The target was a CopG-family ribbon-helix-helix protein from Herbaspirillum.

Target sequence: MPTLSKHVSRPHTDTSVAVTFRLEADEEQRLAELARQDLRTRSSFVRLLILRGMAAYDKDVKAGRA

Starting minibinder sequence: MSREVEVTLTISASERGVSITIRAGDDQARIRAASPSLSAEELVDRLERGVMPAIRIAREEYGIDLSAIAEDIRAAFRRLREALAERARRS

The predicted pose of the binder on its target:
Amino acid sequence: MPTLSKHVSRPHTDTSVAVTFRLEADEEQRLAELARQDLRTRSSFVRLLILRGMAAYDKDVKAGRA
Amino acid sequence: MSREVEVTLTISASERGVSITIRAGDDQARIRAASPSLSAEELVDRLERGVMPAIRIAREEYGIDLSAIAEDIRAAFRRLREALAERARRS
Repeated sequence: MPTLSKHVSRPHTDTSVAVTFRLEADEEQRLAELARQDLRTRSSFVRLLILRGMAAYDKDVKAGRA
Repeated sequence: MSREVEVTLTISASERGVSITIRAGDDQARIRAASPSLSAEELVDRLERGVMPAIRIAREEYGIDLSAIAEDIRAAFRRLREALAERARRS
């Protein structure tokens, strides 16, 4: 069977999902204040948190505690 | 609704790698991960395994409690892994 589906179905982003959540007013204010103290946007601060979480997981795996 | 902000994590995976786009109000940031030795599915799995430590760090170091959304995030990663598995079977 020839495969021809490549021609039609090559969008740039193949698979994605989104998660949306709300920070309550005090949580938002805290996030914004922390981000400002580090000269970051709020999204940049969240990016840092995710990267730190990944690094923490890797460290736990190396230590045999994960 | 007062001064709440929506945060959106859009997790996109392709054969070239995985990206997370983070939007908080008007600003946005991105993580891009690619590895010649890890598949998109493996990269997604590693990202998911970092979620609980990130939530823990947010709470313990910064006083931001994100535990209520942990299940929503896990469900999103599950959907992404299922979609990637379906794509792999089609190829």

All structures and effects on binding described here were computed, and none has been tested by experiment.

Step 1 combined the binder edits Arg3Phe and Arg87Glu. Arg3, in a loop, had grazed target Ala25 and Glu28, while Arg87, in helix 2, had grazed target Asp14 and Thr15. Our model estimated that the pair diminished binding, and it was discarded. Phe3 made no stable contact, and Glu87 only brushed target His12 and Thr13. Removing positive charge near acidic target residues may have been costly, although such marginal contacts explained little.

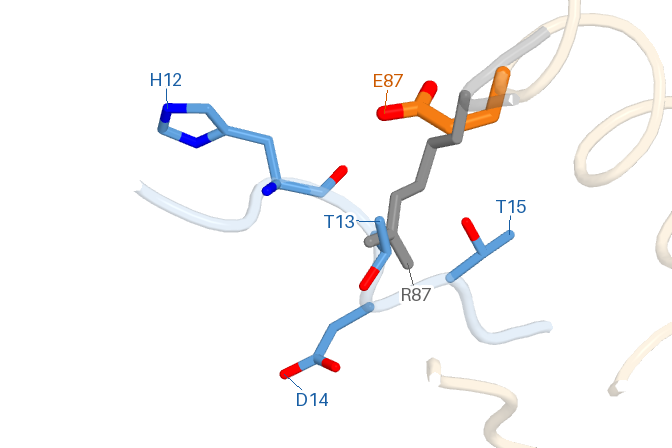
Arg87Glu beside target His12, Thr13, Asp14 and Thr15, with the old side chain in gray, the new one in orange and target residues in blue. The close-ups each come from a single predicted structure, whose polar contacts are dashed; some don't hold up in repeat predictions, and the text doesn't count them.

Step 2 introduced Ala24Gln in strand 2 and Arg46Leu in helix 1. Ala24 had rested against target Arg42 and Ser43, its backbone hydrogen-bonded to Arg42, and Arg46 had formed a salt bridge with target Asp58. Given these edits, the variant was expected to fall far short of the parent sequence in binding. Gln24 hydrogen-bonded to target Glu28 but lost the backbone bond, and Leu46 lay against target Tyr57. The salt bridges from binder position 46 and binder Asp27 both disappeared. These polar losses probably mattered, but neither edit could be blamed alone.

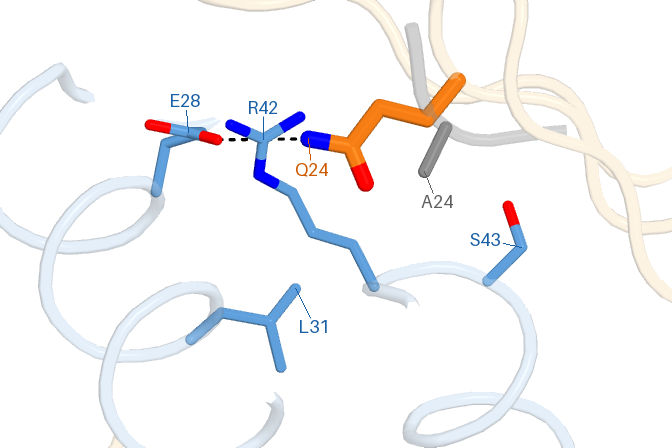
Ala24Gln with target Glu28, Leu31, Arg42 and Ser43.

Step 3 paired Ser14Asp in strand 1 with Ile64Asn in a loop. Ser14 had contacted target Asp14, and Ile64 had packed against target Arg30 and Leu31. Together the edits had no appreciable predicted effect on binding and were not kept. The new aspartate barely reached the target, and Asn64 lay against target Leu34. New backbone hydrogen bonds from binder strand 2 to target Ser43 may have offset the lost packing.

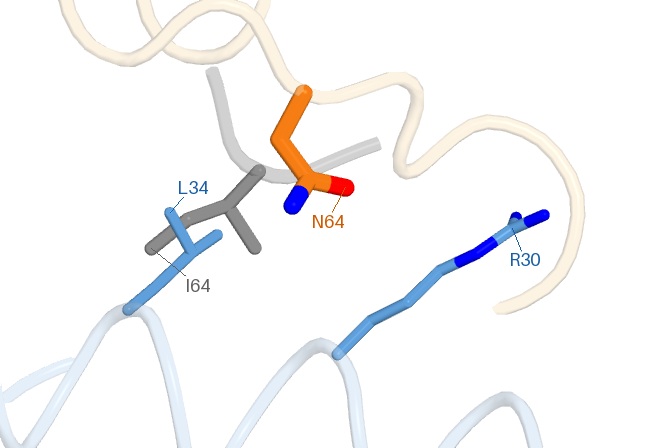
Ile64Asn near target Arg30 and Leu34, with the old binder superimposed on the new pose.

Step 4 tested Ser12Val at a strand 1 position that had lightly touched target Thr15 and Ser16. When this edit was modeled, the complex was essentially unaffected, and serine was retained. Val12 packed against target Asp14 and Ser16. Valine suits a β-strand, but these polar neighbors presumably offered little hydrophobic surface to bury.

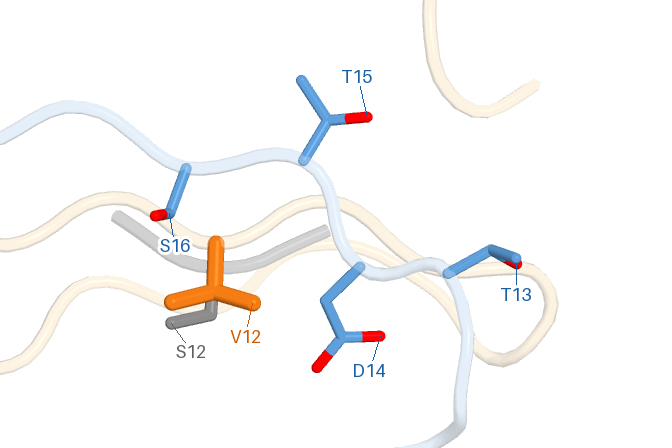
Ser12Val with target Thr13, Asp14, Thr15 and Ser16.

Step 5 combined Leu9Glu in strand 1 with Ile57Lys in helix 1. Leu9 had paired with target Val19 through backbone hydrogen bonding, and Ile57 had leaned on target Arg52. After these edits, the binder was predicted to hold the target far more loosely than the parent sequence did. No reliable binding arrangement emerged, so new contacts could not be assigned. Glu9 would plausibly have buried a charge among hydrophobic residues, and Lys57 might have repelled target Arg52. Both were dropped.

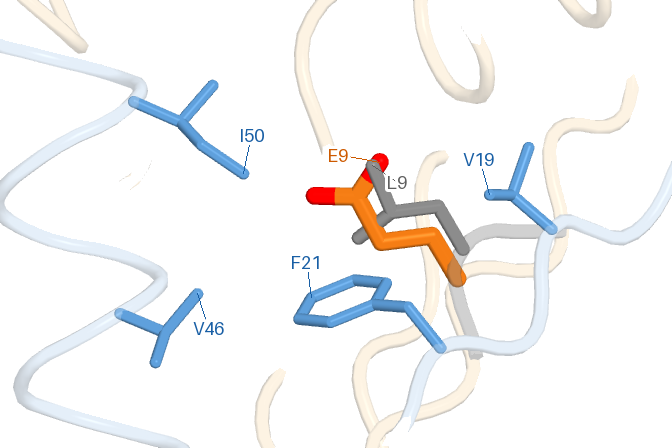
Leu9Glu with target Val19, Phe21, Val46 and Ile50.

Step 6 made the edit Ile22Leu in strand 2, where isoleucine had packed against Ser43, Val46, Arg47 and Ile50 of a target helix. Our model estimated that it greatly diminished binding, and it was rejected. Leu22 kept only the packing on Val46, although its backbone hydrogen-bonded to Ser43, and binder Val5, Ile11 and Ala24 also lost contacts. Because the two residues are isomers, shape was the likely cause: isoleucine branches at the β-carbon, which favors strands and places its bulk nearer the backbone.

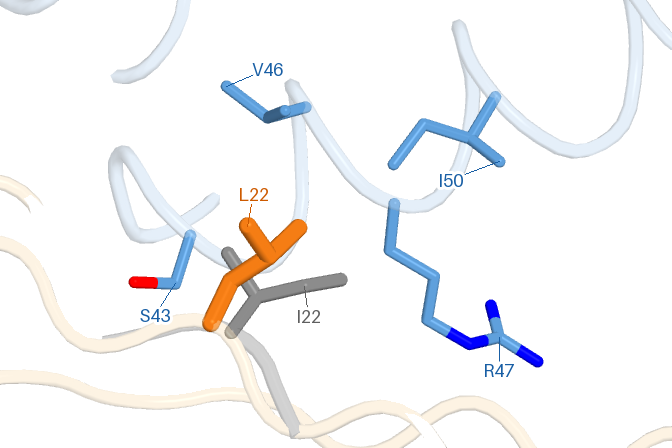
Ile22Leu with target Ser43, Val46, Arg47 and Ile50.

Step 7 introduced Ala54Leu in helix 1, where alanine had just reached target Leu49, Ile50 and Gly53. Given this edit, the variant was expected to bind less well than the parent sequence, and it was set aside. Leu54 did pack against target Leu49 and Ile50, so lost contact was not the explanation. The larger side chain may have crowded a close approach between binder and target helices.

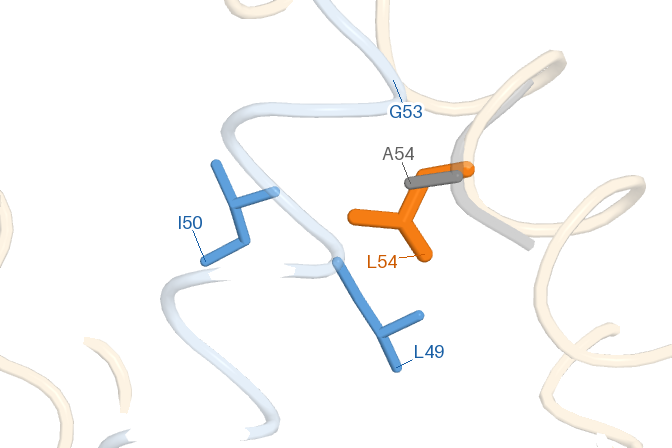
Ala54Leu with target Leu49, Ile50 and Gly53.

Step 8 paired Glu6Asp in strand 1 with Asp27Leu in strand 3. Glu6 had packed against target Thr20 and formed a salt bridge with target Arg22. Asp27 had touched target Thr41, formed a salt bridge with target Arg42 and hydrogen-bonded to the backbone and side chain of target Ser43. The edits severely weakened predicted binding and were discarded. The variant could not be placed on the target with confidence. Leucine could supply none of the aspartate's polar bonds, a likely liability, although the shorter Asp6 may also have contributed.

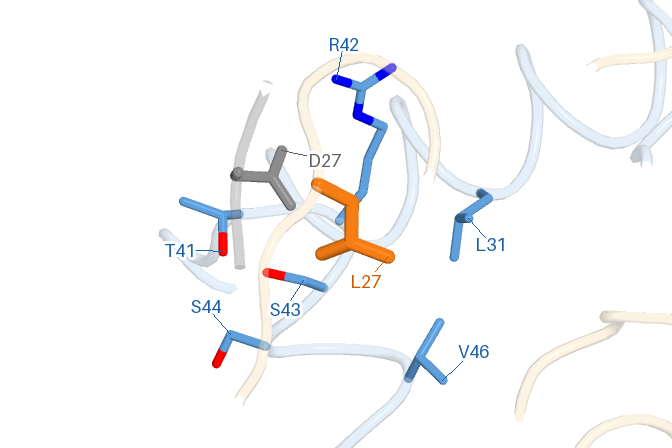
Asp27Leu near target Thr41, Arg42, Ser43 and Ser44, with the variant superimposed on the parent's pose.

Step 9 tested Ala76Val in helix 2, where alanine had skimmed target Val17 and Val19. When this edit was modeled, the complex was destabilized, so alanine stayed. Val76 packed against both target valines, but binder Ile11 lost its packing on Val17. Competition for that space, or valine's modest helix propensity, may have outweighed the added contact.

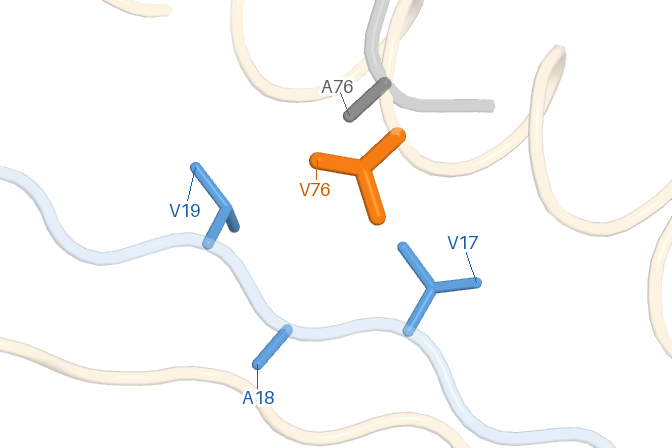
Ala76Val with target Val17, Ala18 and Val19.

Step 10 made the edit Asp27Glu, lengthening the acidic side chain that had engaged target Thr41, Arg42 and Ser43. After this edit, the binder was predicted to hold the target more tightly than the parent sequence did, and the variant became the new parent. Glu27 kept the salt bridge, packed against target Thr41 and Arg42, and hydrogen-bonded to the backbones of target Arg42 and Ser43. The extra methylene probably helped the carboxylate reach the exposed amides at the start of this target helix, a favorable site for negative charge.

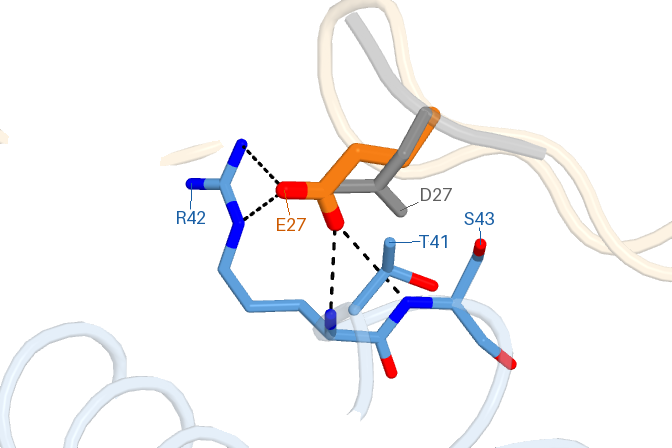
Asp27Glu with target Thr41, Arg42 and Ser43.

Step 11 introduced Glu15Pro in a binder loop that made no steady target contact at this position. Our model estimated that the edit left binding about the same, and it was not adopted. Pro15 likewise stayed clear of the target, and any stiffening of the loop apparently had little bearing on the interface.

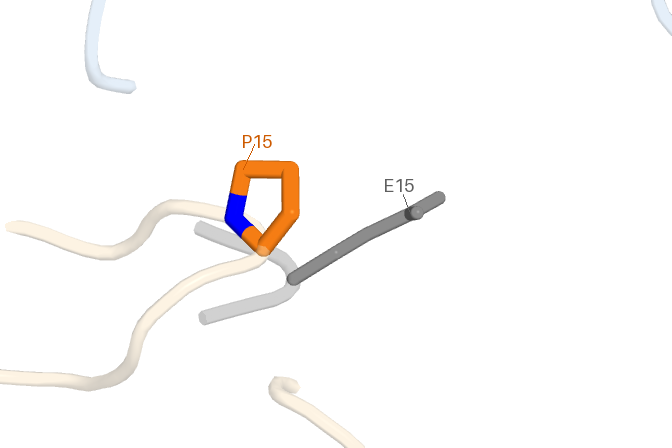
Glu15Pro, with no target residue close enough to be drawn.

Step 12 tested Ala29Ser in strand 3, where alanine had packed against target Ser43 and Arg47. Given this edit, the variant was expected to roughly equal the parent sequence in binding, and it was not retained. Ser29 preserved the packing and hydrogen-bonded to target Ser43 and the backbone of target Ser44. These bonds may only have replaced bonds to water, and binder Val51 and Ala54 meanwhile lost packing.

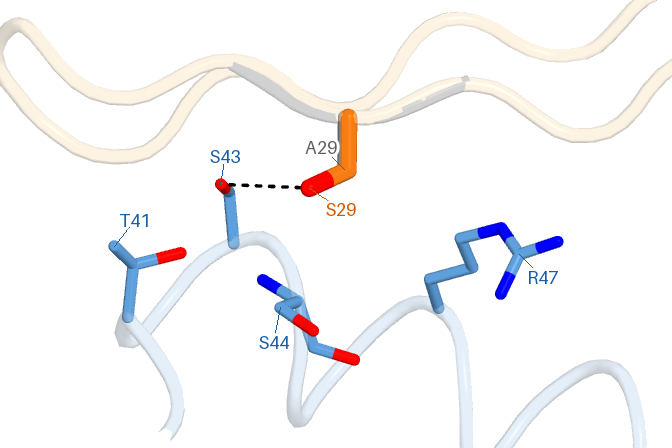
Ala29Ser with target Thr41, Ser43, Ser44 and Arg47.

Step 13 combined Ile69His and Ala83Leu, both in helix 2. Ile69 had packed against target Phe21, and Ala83 had barely reached target Thr15. The pair improved predicted binding and entered the parent sequence. His69 maintained the contact with Phe21, Leu83 packed against Thr15, and binder Ile73 and Arg79 gained contacts with target Phe21 and Val17, respectively. Helix 2 thus seemed to cover the target strand more fully, although the contribution of each edit was unresolved.

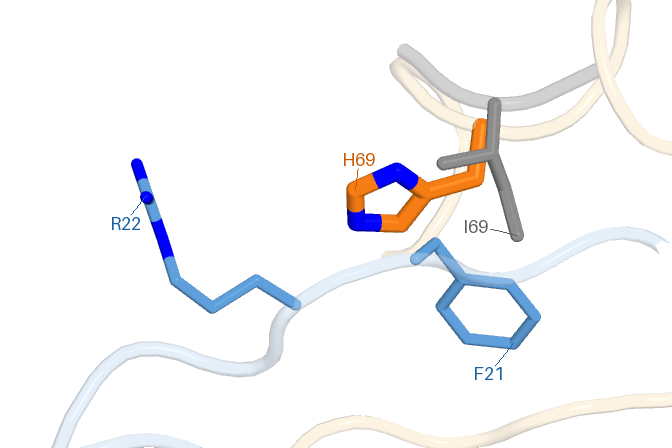
Ile69His with target Phe21 and Arg22.

Step 14 paired Ala24Val in strand 2 with Pro53Leu in helix 1. In the parent, Ala24 had touched target Ser43 and made a backbone hydrogen bond to target Arg42, while Pro53 had rested on target Gly53. When these edits were modeled, the complex was stabilized, and both were carried forward. Val24 kept the backbone bond, unlike the earlier glutamine, and packed against both Arg42 and Ser43. Leu53 spread across target Gly53, Ala56 and Tyr57. A compact, strand-favoring valine and the replacement of a helical proline by a larger hydrophobic residue could each have helped.

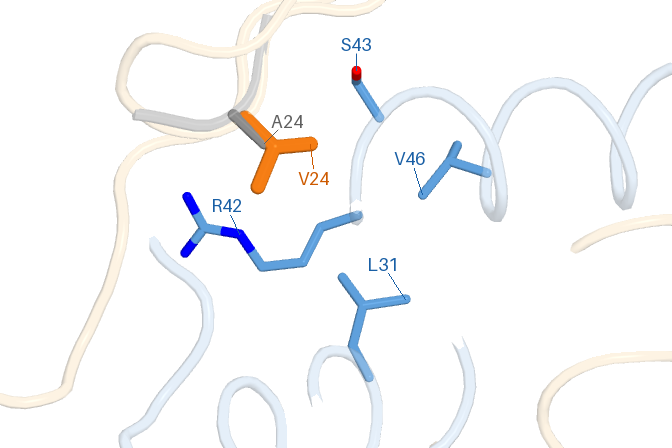
Ala24Val with target Leu31, Arg42, Ser43 and Val46.

Step 15 made the edit Ile22Val, shortening the side chain that had packed against target Ser43, Val46, Arg47 and Ile50. After this edit, the binder was predicted to hold the target about as tightly as the parent sequence did, and isoleucine was kept. Val22 contacted only Ser43 and Val46. Set against the leucine result, this suggested that β-branching mattered more here than reach.

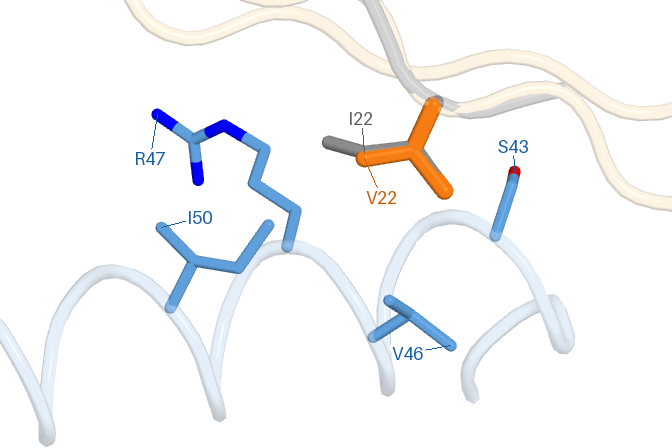
Ile22Val with target Ser43, Val46, Arg47 and Ile50.

Step 16 combined Ala29Gln in strand 3 with Ala54Gly in helix 1. Ala29 had packed against target Ser43 and Arg47, and Ala54 by now against target Leu49 and Ile50. Our model estimated that the pair did not appreciably change binding, and it was not adopted. Gln29 added contact with target Ser44, whereas Gly54 only grazed target Leu49 and Gly53. Both positions may have tolerated the edits, or a gain and a loss may have canceled.

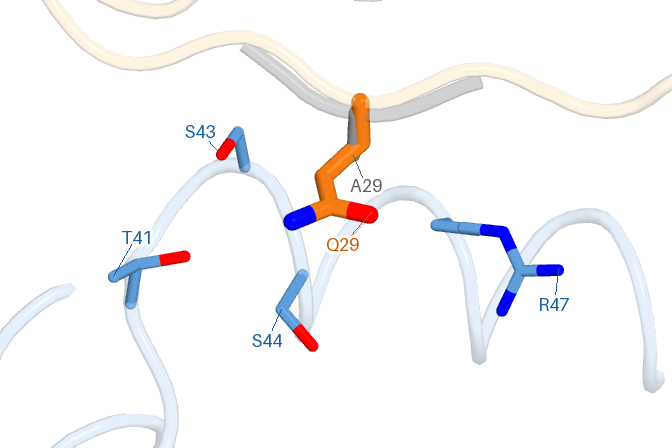
Ala29Gln with target Thr41, Ser43, Ser44 and Arg47.

The best design was therefore that of step 14, carrying Ala24Val, Asp27Glu, Pro53Leu, Ile69His and Ala83Leu. It had a confidently modeled interface and was predicted to bind far better than the starting design.

Final sequence: MSREVEVTLTISASERGVSITIRVGDEQARIRAASPSLSAEELVDRLERGVMLAIRIAREEYGIDLSAHAEDIRAAFRRLRELLAERARRS

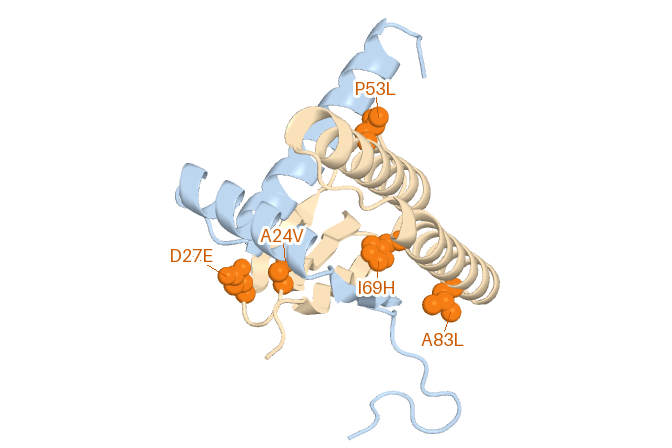
The whole final complex, with the target in pale blue, the binder in pale orange and side chains that differ from the start as orange spheres.

Overall, the predictions favored a binder whose first strand paired, through the backbones of residues 5, 7, 9, 11 and 13, with the target strand from Thr15 to Leu23. Hydrophobic binder residues, including Val7, Leu9 and Ile11, covered that strand, assisted by His69 and Leu83 of helix 2. Around target Arg42 and Ser43, the models favored an acidic residue at binder position 27, preferably glutamate, with a compact residue at 24 and a β-branched one at 22. Further along the target helix, the best design used binder Ile31, Leu53, Ile57 and Tyr62 for packing, and binder Arg46 and Glu61 for salt bridges to target Asp58 and Arg52.

The predictions argued against leucine at binder position 22 and against enlarging Ala54 to leucine or Ala76 to valine, even though those enlargements added contacts. With less certainty, because the edits came in pairs, they also disfavored charges at binder positions 9 and 57 and hydrophobic replacements for the salt-bridging residues at 27 and 46.